Antibody substitutions against YmgB/AriR

The target is the biofilm development protein YmgB/AriR, or possibly one domain of it: MSDGGDFFTELHPQVAEVLGIAVLQLLAERREPSREALLEVIQVLWQEGDADLPVELAIDVLSIK

The starting antibody Fv, numbered sequentially along each chain, is: VH: EVQLVESGGGLVQPGGSLRLSCAASGFTFSTGAMHWVRQAPGKGLEWVAYIRVDDGRTYYADSVKGRFTISADTSKNTAYLQMNSLRAEDTAVYYCARVELTSPSSYKIYWGQGTLVTVSS VL: DIQMTQSPSSLSASVGDRVTITCRASQSIYDYLAWYQQKPGKAPKLLIYSATSLQSGVPSRFSGSRSGTDFTLTISSLQPEDFATYYCQQIYSTPWTFGQGTKVEIK

Predicted starting complex, target first:
Amino acid sequence: MSDGGDFFTELHPQVAEVLGIAVLQLLAERREPSREALLEVIQVLWQEGDADLPVELAIDVLSIK
Amino acid sequence: EVQLVESGGGLVQPGGSLRLSCAASGFTFSTGAMHWVRQAPGKGLEWVAYIRVDDGRTYYADSVKGRFTISADTSKNTAYLQMNSLRAEDTAVYYCARVELTSPSSYKIYWGQGTLVTVSS
Amino acid sequence: DIQMTQSPSSLSASVGDRVTITCRASQSIYDYLAWYQQKPGKAPKLLIYSATSLQSGVPSRFSGSRSGTDFTLTISSLQPEDFATYYCQQIYSTPWTFGQGTKVEIK
Repeated sequence: MSDGGDFFTELHPQVAEVLGIAVLQLLAERREPSREALLEVIQVLWQEGDADLPVELAIDVLSIK
Repeated sequence: EVQLVESGGGLVQPGGSLRLSCAASGFTFSTGAMHWVRQAPGKGLEWVAYIRVDDGRTYYADSVKGRFTISADTSKNTAYLQMNSLRAEDTAVYYCARVELTSPSSYKIYWGQGTLVTVSS
Repeated sequence: DIQMTQSPSSLSASVGDRVTITCRASQSIYDYLAWYQQKPGKAPKLLIYSATSLQSGVPSRFSGSRSGTDFTLTISSLQPEDFATYYCQQIYSTPWTFGQGTKVEIK
């Protein structure tokens, strides 16, 4: 069975990093975390360059109902 | 089950146009990304185009920029590749592909069976 | 763009042989690497995802490994149905890029 970090261990580390940065950004803005707020922050922070799979998967994780 | 089915391939003259379709089922089409990848006869695989369906962002390989346009129609669960100004080097089997989460911690890439485009006089 | 250098381009082997195919990425792609098997006239079939994870329904004789930017596909005991062309692919970032392919032929 997985260890105590199961979600982030099984979630690719780079996807977890994207989500973590988004949470830290919300905290710096003194905003309450929500699925919607996280999606907004990710869209703003990663608007440029090529499509990086960790960012795309982070958005997909947050879109799971 | 996830299914991707390409169609619209055929024979076309250089300079002509062709529109490929990728009909999708078995997942939520309105979110996530769709890709086109091609393989010329006897050659390796070459990525062609990307669309993020939920926000419309697109990216293209340099070899097709300005000539090809990827799009999606969520009402038909279908992605499209509009190919204009076709050249002999565009001759290939064209596949659509999708990376899909299968759980919060894992993903898979799915491929269609391909559609042949032949650009020849 | 991230380049994938695959070797060898072809090899000849007998049923029962251990086969090793390698890919090197030109920069870090972490574990975002897939291996495919392709037979003539067919779409690529996914064997390994996330560098080391065996796709469901793929025989356990297939395995993947990673050391930094070097990736290896191993077939522990080659079977008749394994004669095909194999490709690696990075899925870390667009443009997606593929190794040149390795054709595994009957010796």

All structures and outcomes here are computed predictions, and none is an experimental measurement.

Candidate 1. What does VL Y30T do in CDR-L1? Result: It is predicted to bind worse than the starting design, which remains the reference. The tyrosine rests against Q14 on a target helix. Threonine is much shorter and may not reach that far, but the variant cannot be placed on the target with confidence, so its contacts are unknown.

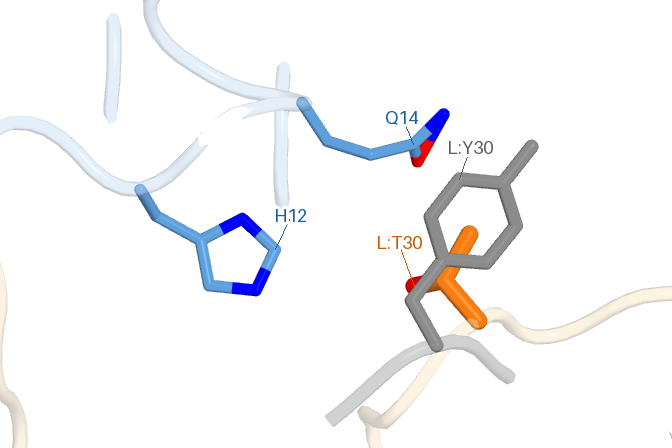
VL Y30T is shown near target H12 and Q14, with the old side chain in gray, the new one in orange and target residues in blue. Each close-up shows one of several predicted models, with close polar atoms joined by dashes; the text counts only contacts that most of the models share.

Candidate 2. How does VL I91M fare in CDR-L3? Result: The calculation favors it, and it becomes the reference. Isoleucine and methionine both lie against target L53, so the change in contacts does not explain the gain. One possibility is that the unbranched, flexible methionine fits around this leucine more comfortably while keeping the contact nonpolar.

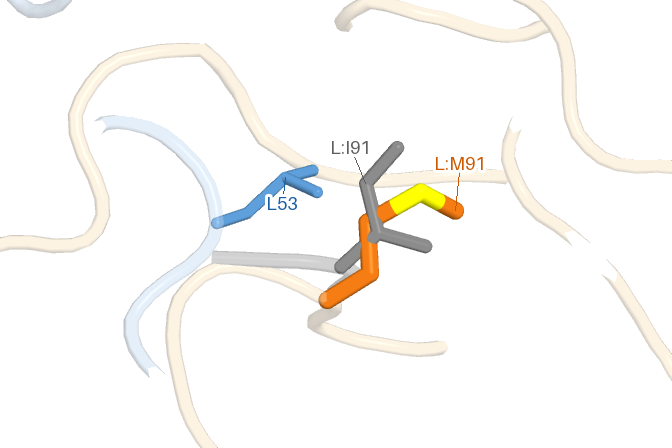
VL I91M is shown beside target L53.

Candidate 3. What follows from VH S105L in CDR-H3? Result: This substitution is expected to hurt and is set aside. Serine donates or accepts a hydrogen bond at the backbone of target E10 and touches L11. Leucine touches both residues but forms no such bond, and VL D31 also loses its hydrogen bond to target H12. Nonpolar contact seems a poor exchange for these polar interactions.

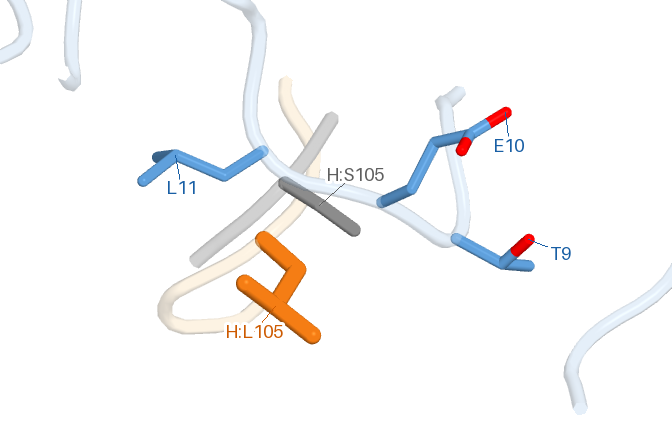
VH S105L is shown with target T9, E10 and L11, the old binder laid onto the new pose.

Candidate 4. What happens with VL T94S in CDR-L3? Result: The variant is predicted to bind worse, so threonine stays. Threonine sits against A51 in a target loop and hydrogen-bonds to its backbone, in part through its own main chain. Serine keeps a hydroxyl yet only grazes A51. VH S105 gains contact with target E10, while VH Y59 loses contact with target D50. Threonine's methyl group may help hold the bonding geometry.

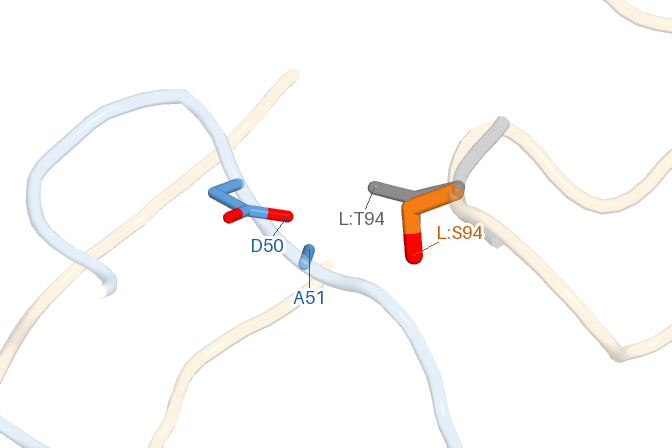
VL T94S is shown beside target D50 and A51.

Candidate 5. How does the design respond to VL Y32R in CDR-L1? Result: It is predicted to bind far worse, and the reference stands. The tyrosine lies among target H12, Q14, L53 and P54, with hydrogen bonds to H12 and Q14. The arginine variant has no reliable modelled placement. A flexible, charged side chain is plausibly a poor replacement for a flat ring against this partly nonpolar patch.

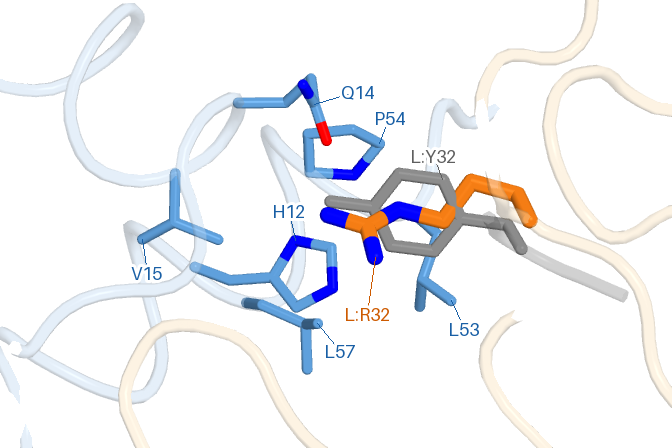
VL Y32R is shown with target H12, Q14, V15, L53, P54 and L57, the variant laid onto the earlier design's pose.

Candidate 6. What is the effect of VL Y30G in CDR-L1? Result: The calculation disfavors it, and tyrosine is retained. Without a side chain, this position all but loses its contact with target Q14, although VL S93 gains contact with target D52. Together with the threonine variant, this suggests that VL position 30 needs a side chain large enough to cover Q14.

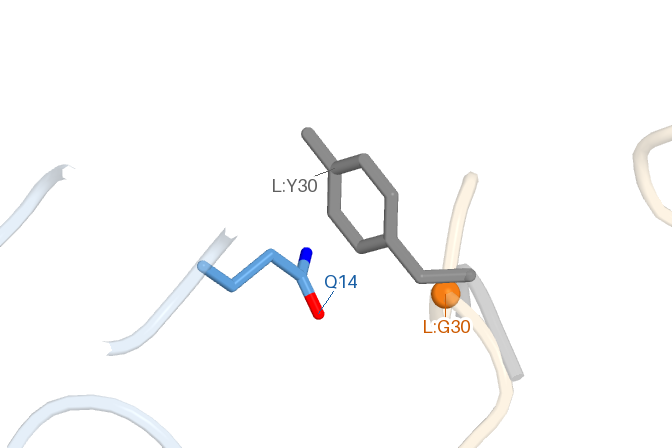
VL Y30G is shown beside target Q14.

Candidate 7. Where does VL T94N in CDR-L3 lead? Result: It is expected to hurt and is not kept. Asparagine can form hydrogen bonds, but it hardly meets target A51 and reproduces none of threonine's bonds there. VL Y92 gains contact with target D52, while VH R57 loses its salt bridge to target E56 and VH Y59 loses contact with D50. As with serine, polarity alone seems insufficient without threonine's branched shape.

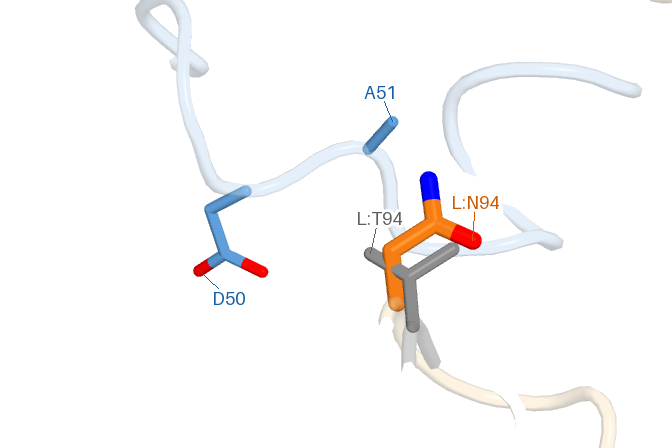
VL T94N is shown beside target D50 and A51.

Candidate 8. What does VL Y32F do in CDR-L1? Result: This variant is predicted to bind better and becomes the reference, carrying VL M91 with it. Phenylalanine gives up the hydrogen bonds to target H12 and Q14 but keeps the ring against H12, Q14, L53 and P54. Elsewhere, VH S105 gains contact with target E10 and a main-chain hydrogen bond to it. Read alongside the arginine variant, this suggests that the ring is what matters, and that the hydroxyl's bonds may not repay the cost of taking it out of water.

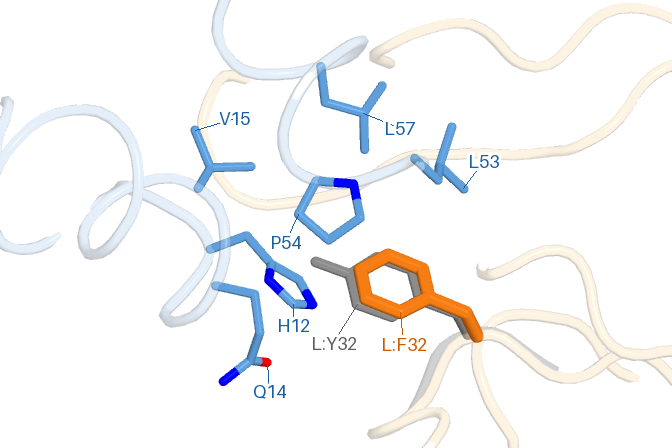
VL Y32F is shown with target H12, Q14, V15, L53, P54 and L57.

Candidate 9. How does VH R52Y fare in CDR-H2? Result: It is disfavored by the calculation, so arginine remains. Arginine forms salt bridges with E56 and D60 on a target helix and leans on I59. Tyrosine touches target W46, E56 and I59 but has no charge to pair with the acids, and VH R57 also loses its salt bridge to E56. This acidic face appears to value a positive charge over added aromatic contact.

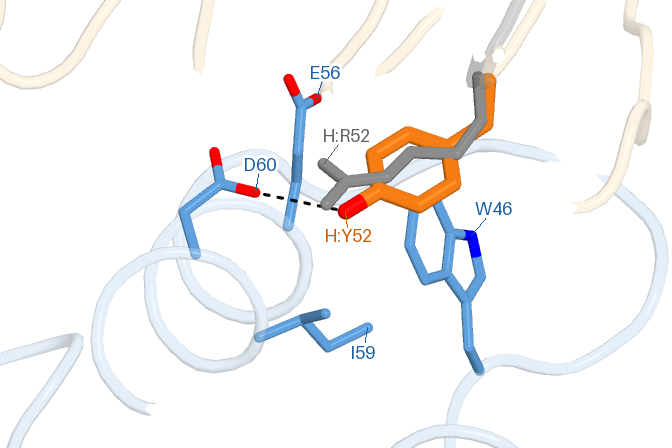
VH R52Y is shown with target W46, E56, I59 and D60.

Candidate 10. What does VL T94S do in CDR-L3 now that VL F32 is present? Result: The variant is predicted to bind worse, and the reference is unchanged. Threonine's hydrogen bonds to the backbone of target A51 give way to faint contact with D50 and A51. VH Y50 gains contact with target E56, but VH R52 and R57 lose their salt bridges to it, and VH Y59 loses contact with D50. The repeated outcome suggests that threonine helps seat the neighboring VH loop as well.

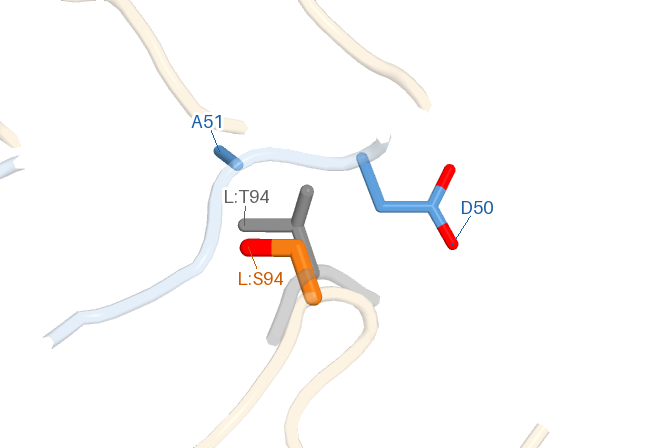
VL T94S is shown with target D50 and A51.

Candidate 11. What comes of VL Y92I in CDR-L3? Result: It is predicted to bind about as well as the reference, which keeps its tyrosine. Either residue touches target P54 and forms a main-chain hydrogen bond with target L53. That bond needs no particular side chain, and isoleucine still offers nonpolar surface to the proline, which may explain the tolerance.

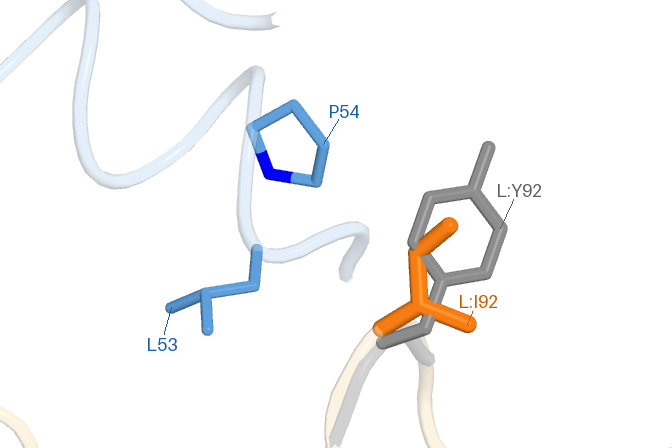
VL Y92I is shown beside target L53 and P54.

Candidate 12. How does the design respond to VH S105Y in CDR-H3? Result: The substitution is expected to hurt and is dropped. Serine touches target E10 and L11 and hydrogen-bonds to the E10 backbone. Tyrosine touches F7 and E10 instead and loses that bonding, while VH P104 gains contact with target I64. Both leucine and tyrosine fall short here, so a small polar residue probably allows the close approach that backbone bonding requires.

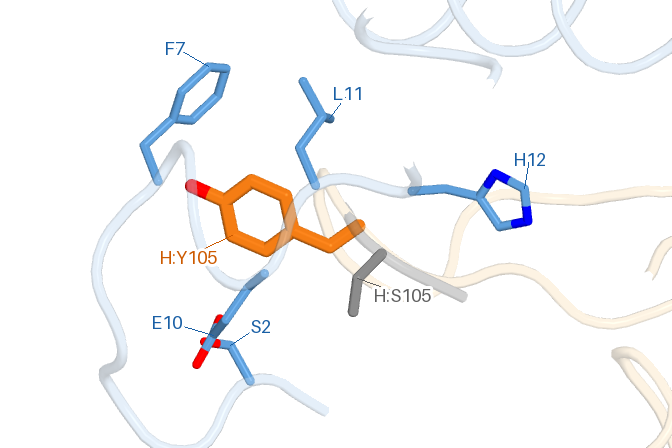
VH S105Y is shown with target S2, F7, E10, L11 and H12.

Candidate 13. What happens with VH L101F in CDR-H3? Result: The calculation disfavors it, and leucine stays. Leucine nestles against L57, D60 and V61 along a target helix. Phenylalanine keeps L57 and V61 but loses D60. Both side chains are hydrophobic, so shape is the likelier cause: a rigid, flat ring may follow this surface less closely.

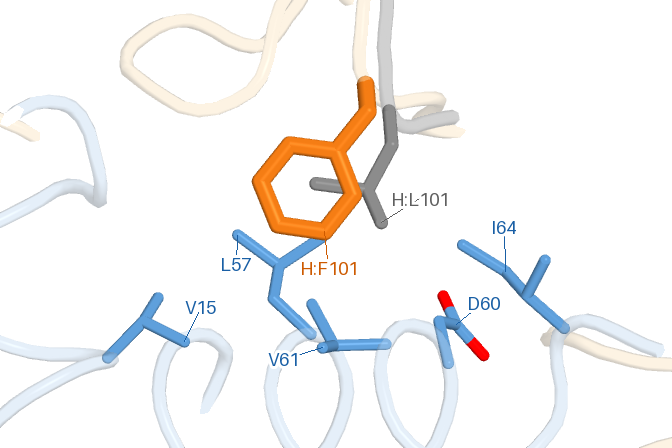
VH L101F is shown with target V15, L57, D60, V61 and I64.

Candidate 14. What is the effect of VH L101Y at the same CDR-H3 position? Result: It is predicted to bind worse and is not carried forward. Like phenylalanine, tyrosine touches target L57 and V61 but gives up leucine's contact with D60, and its hydroxyl adds no hydrogen bond to the target. The two aromatic variants together point to a preference for leucine's compact, aliphatic shape.

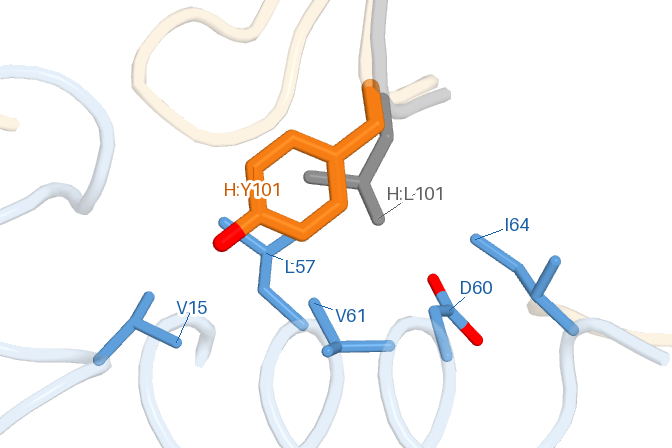
VH L101Y is shown with target V15, L57, D60, V61 and I64.

Candidate 15. Where does VH T31S in CDR-H1 lead? Result: It is expected to make little difference, and the reference is kept. Threonine only brushes target S63, and serine has no consistent contact with the target. VH S105 also loses some contact with target E10. A position at the rim of the interface probably has little to lose from a conservative substitution.

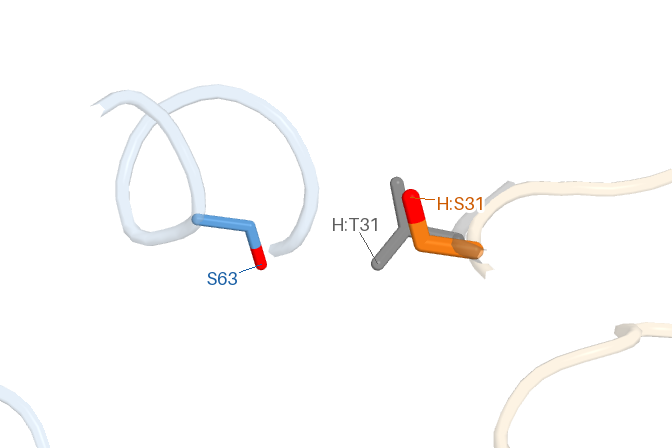
VH T31S is shown near target S63.

Candidate 16. How does VL D31Y fare in CDR-L1? Result: The variant is predicted to bind worse, so aspartate remains. Aspartate touches H12 in a target loop and hydrogen-bonds to it, a natural pairing of carboxylate and imidazole. Tyrosine, despite its size, makes no lasting contact with the target. The loss of that short polar link is the likely cost.

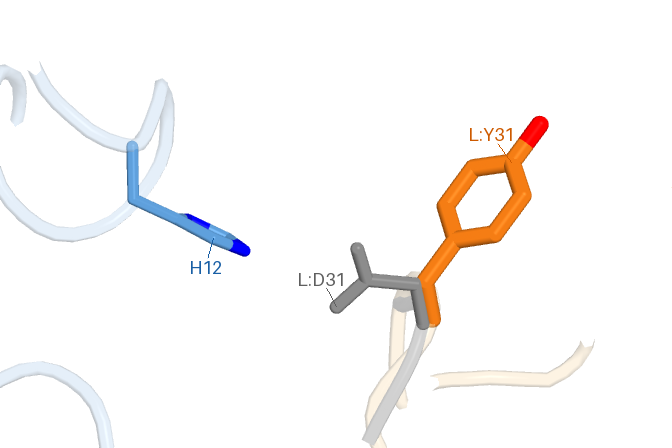
VL D31Y is shown near target H12.

Candidate 17. What follows from VH Y59L in CDR-H2? Result: It is expected to help and becomes the reference. Tyrosine lies along target G49, D50 and A51 and hydrogen-bonds to the backbone of E48. Leucine keeps only D50 and A51. Meanwhile VH R57 trades its salt bridge with target E56 for a hydrogen bond to the G49 backbone, and VH Y50 gains contact with E56. The smaller side chain may let its neighbors settle better against the target, though the contacts alone do not establish the cause.

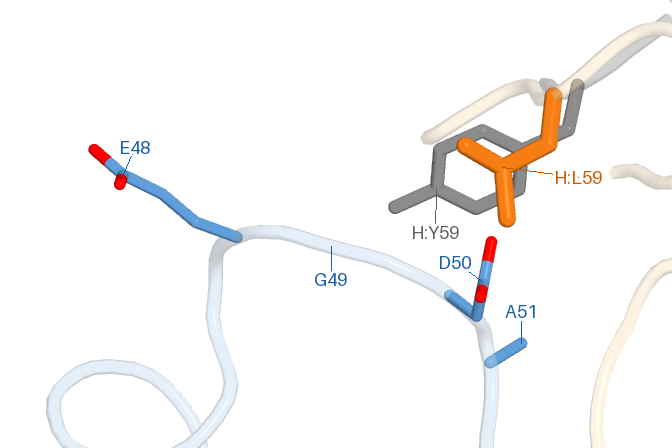
VH Y59L is shown with target E48, G49, D50 and A51.

The best design overall combines VL I91M, VL Y32F and VH Y59L. It is predicted to bind far better than the starting design, with moderate confidence in the modelled interface. Its sequence is: VH: EVQLVESGGGLVQPGGSLRLSCAASGFTFSTGAMHWVRQAPGKGLEWVAYIRVDDGRTLYADSVKGRFTISADTSKNTAYLQMNSLRAEDTAVYYCARVELTSPSSYKIYWGQGTLVTVSS VL: DIQMTQSPSSLSASVGDRVTITCRASQSIYDFLAWYQQKPGKAPKLLIYSATSLQSGVPSRFSGSRSGTDFTLTISSLQPEDFATYYCQQMYSTPWTFGQGTKVEIK

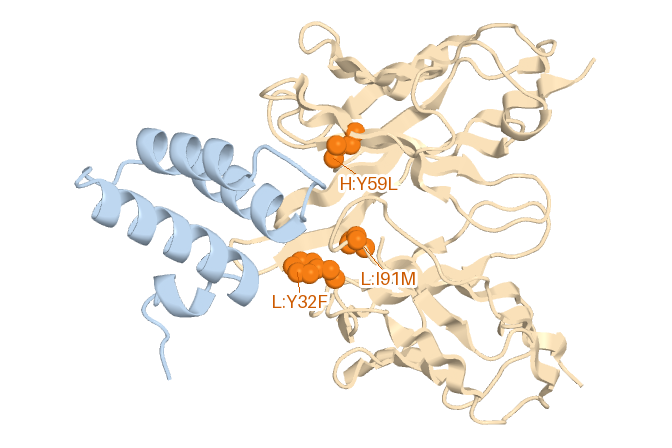
The whole final complex is shown with the target in pale blue, the binder in pale orange and the side chains that differ from the start as orange spheres.

What does this target want from a binder? The predictions favor a nonpolar center over target L53, P54, L57 and V61. That means an aromatic ring at VL 32, with phenylalanine preferred, methionine at VL 91 and leucine at VH 101, accompanied in the model by VH V99 and Y107, which were not varied. VL 92 bonds through its main chain and accepts tyrosine or isoleucine.

Around that center, the predictions favor closely matched partners: arginine at VH 52 for target E56 and D60, aspartate at VL 31 for target H12, and a large side chain such as tyrosine at VL 30 for target Q14. Exposed target backbone is best met by small hydroxyl residues, threonine at VL 94 for A51 and serine at VH 105 for E10. Beside target D50 and A51, leucine is preferred to tyrosine at VH 59.

The calculations argue against arginine at VL 32, aromatic rings at VH 101, bulk at VH 105 and shrinking VL 30. They also disfavor replacing VL T94 with serine or asparagine, or trading the charge of VH R52 or VL D31 for tyrosine. A hydrogen bond is not always worth keeping: at VL 32 and VH 59, a nonpolar side chain without one is predicted to bind better.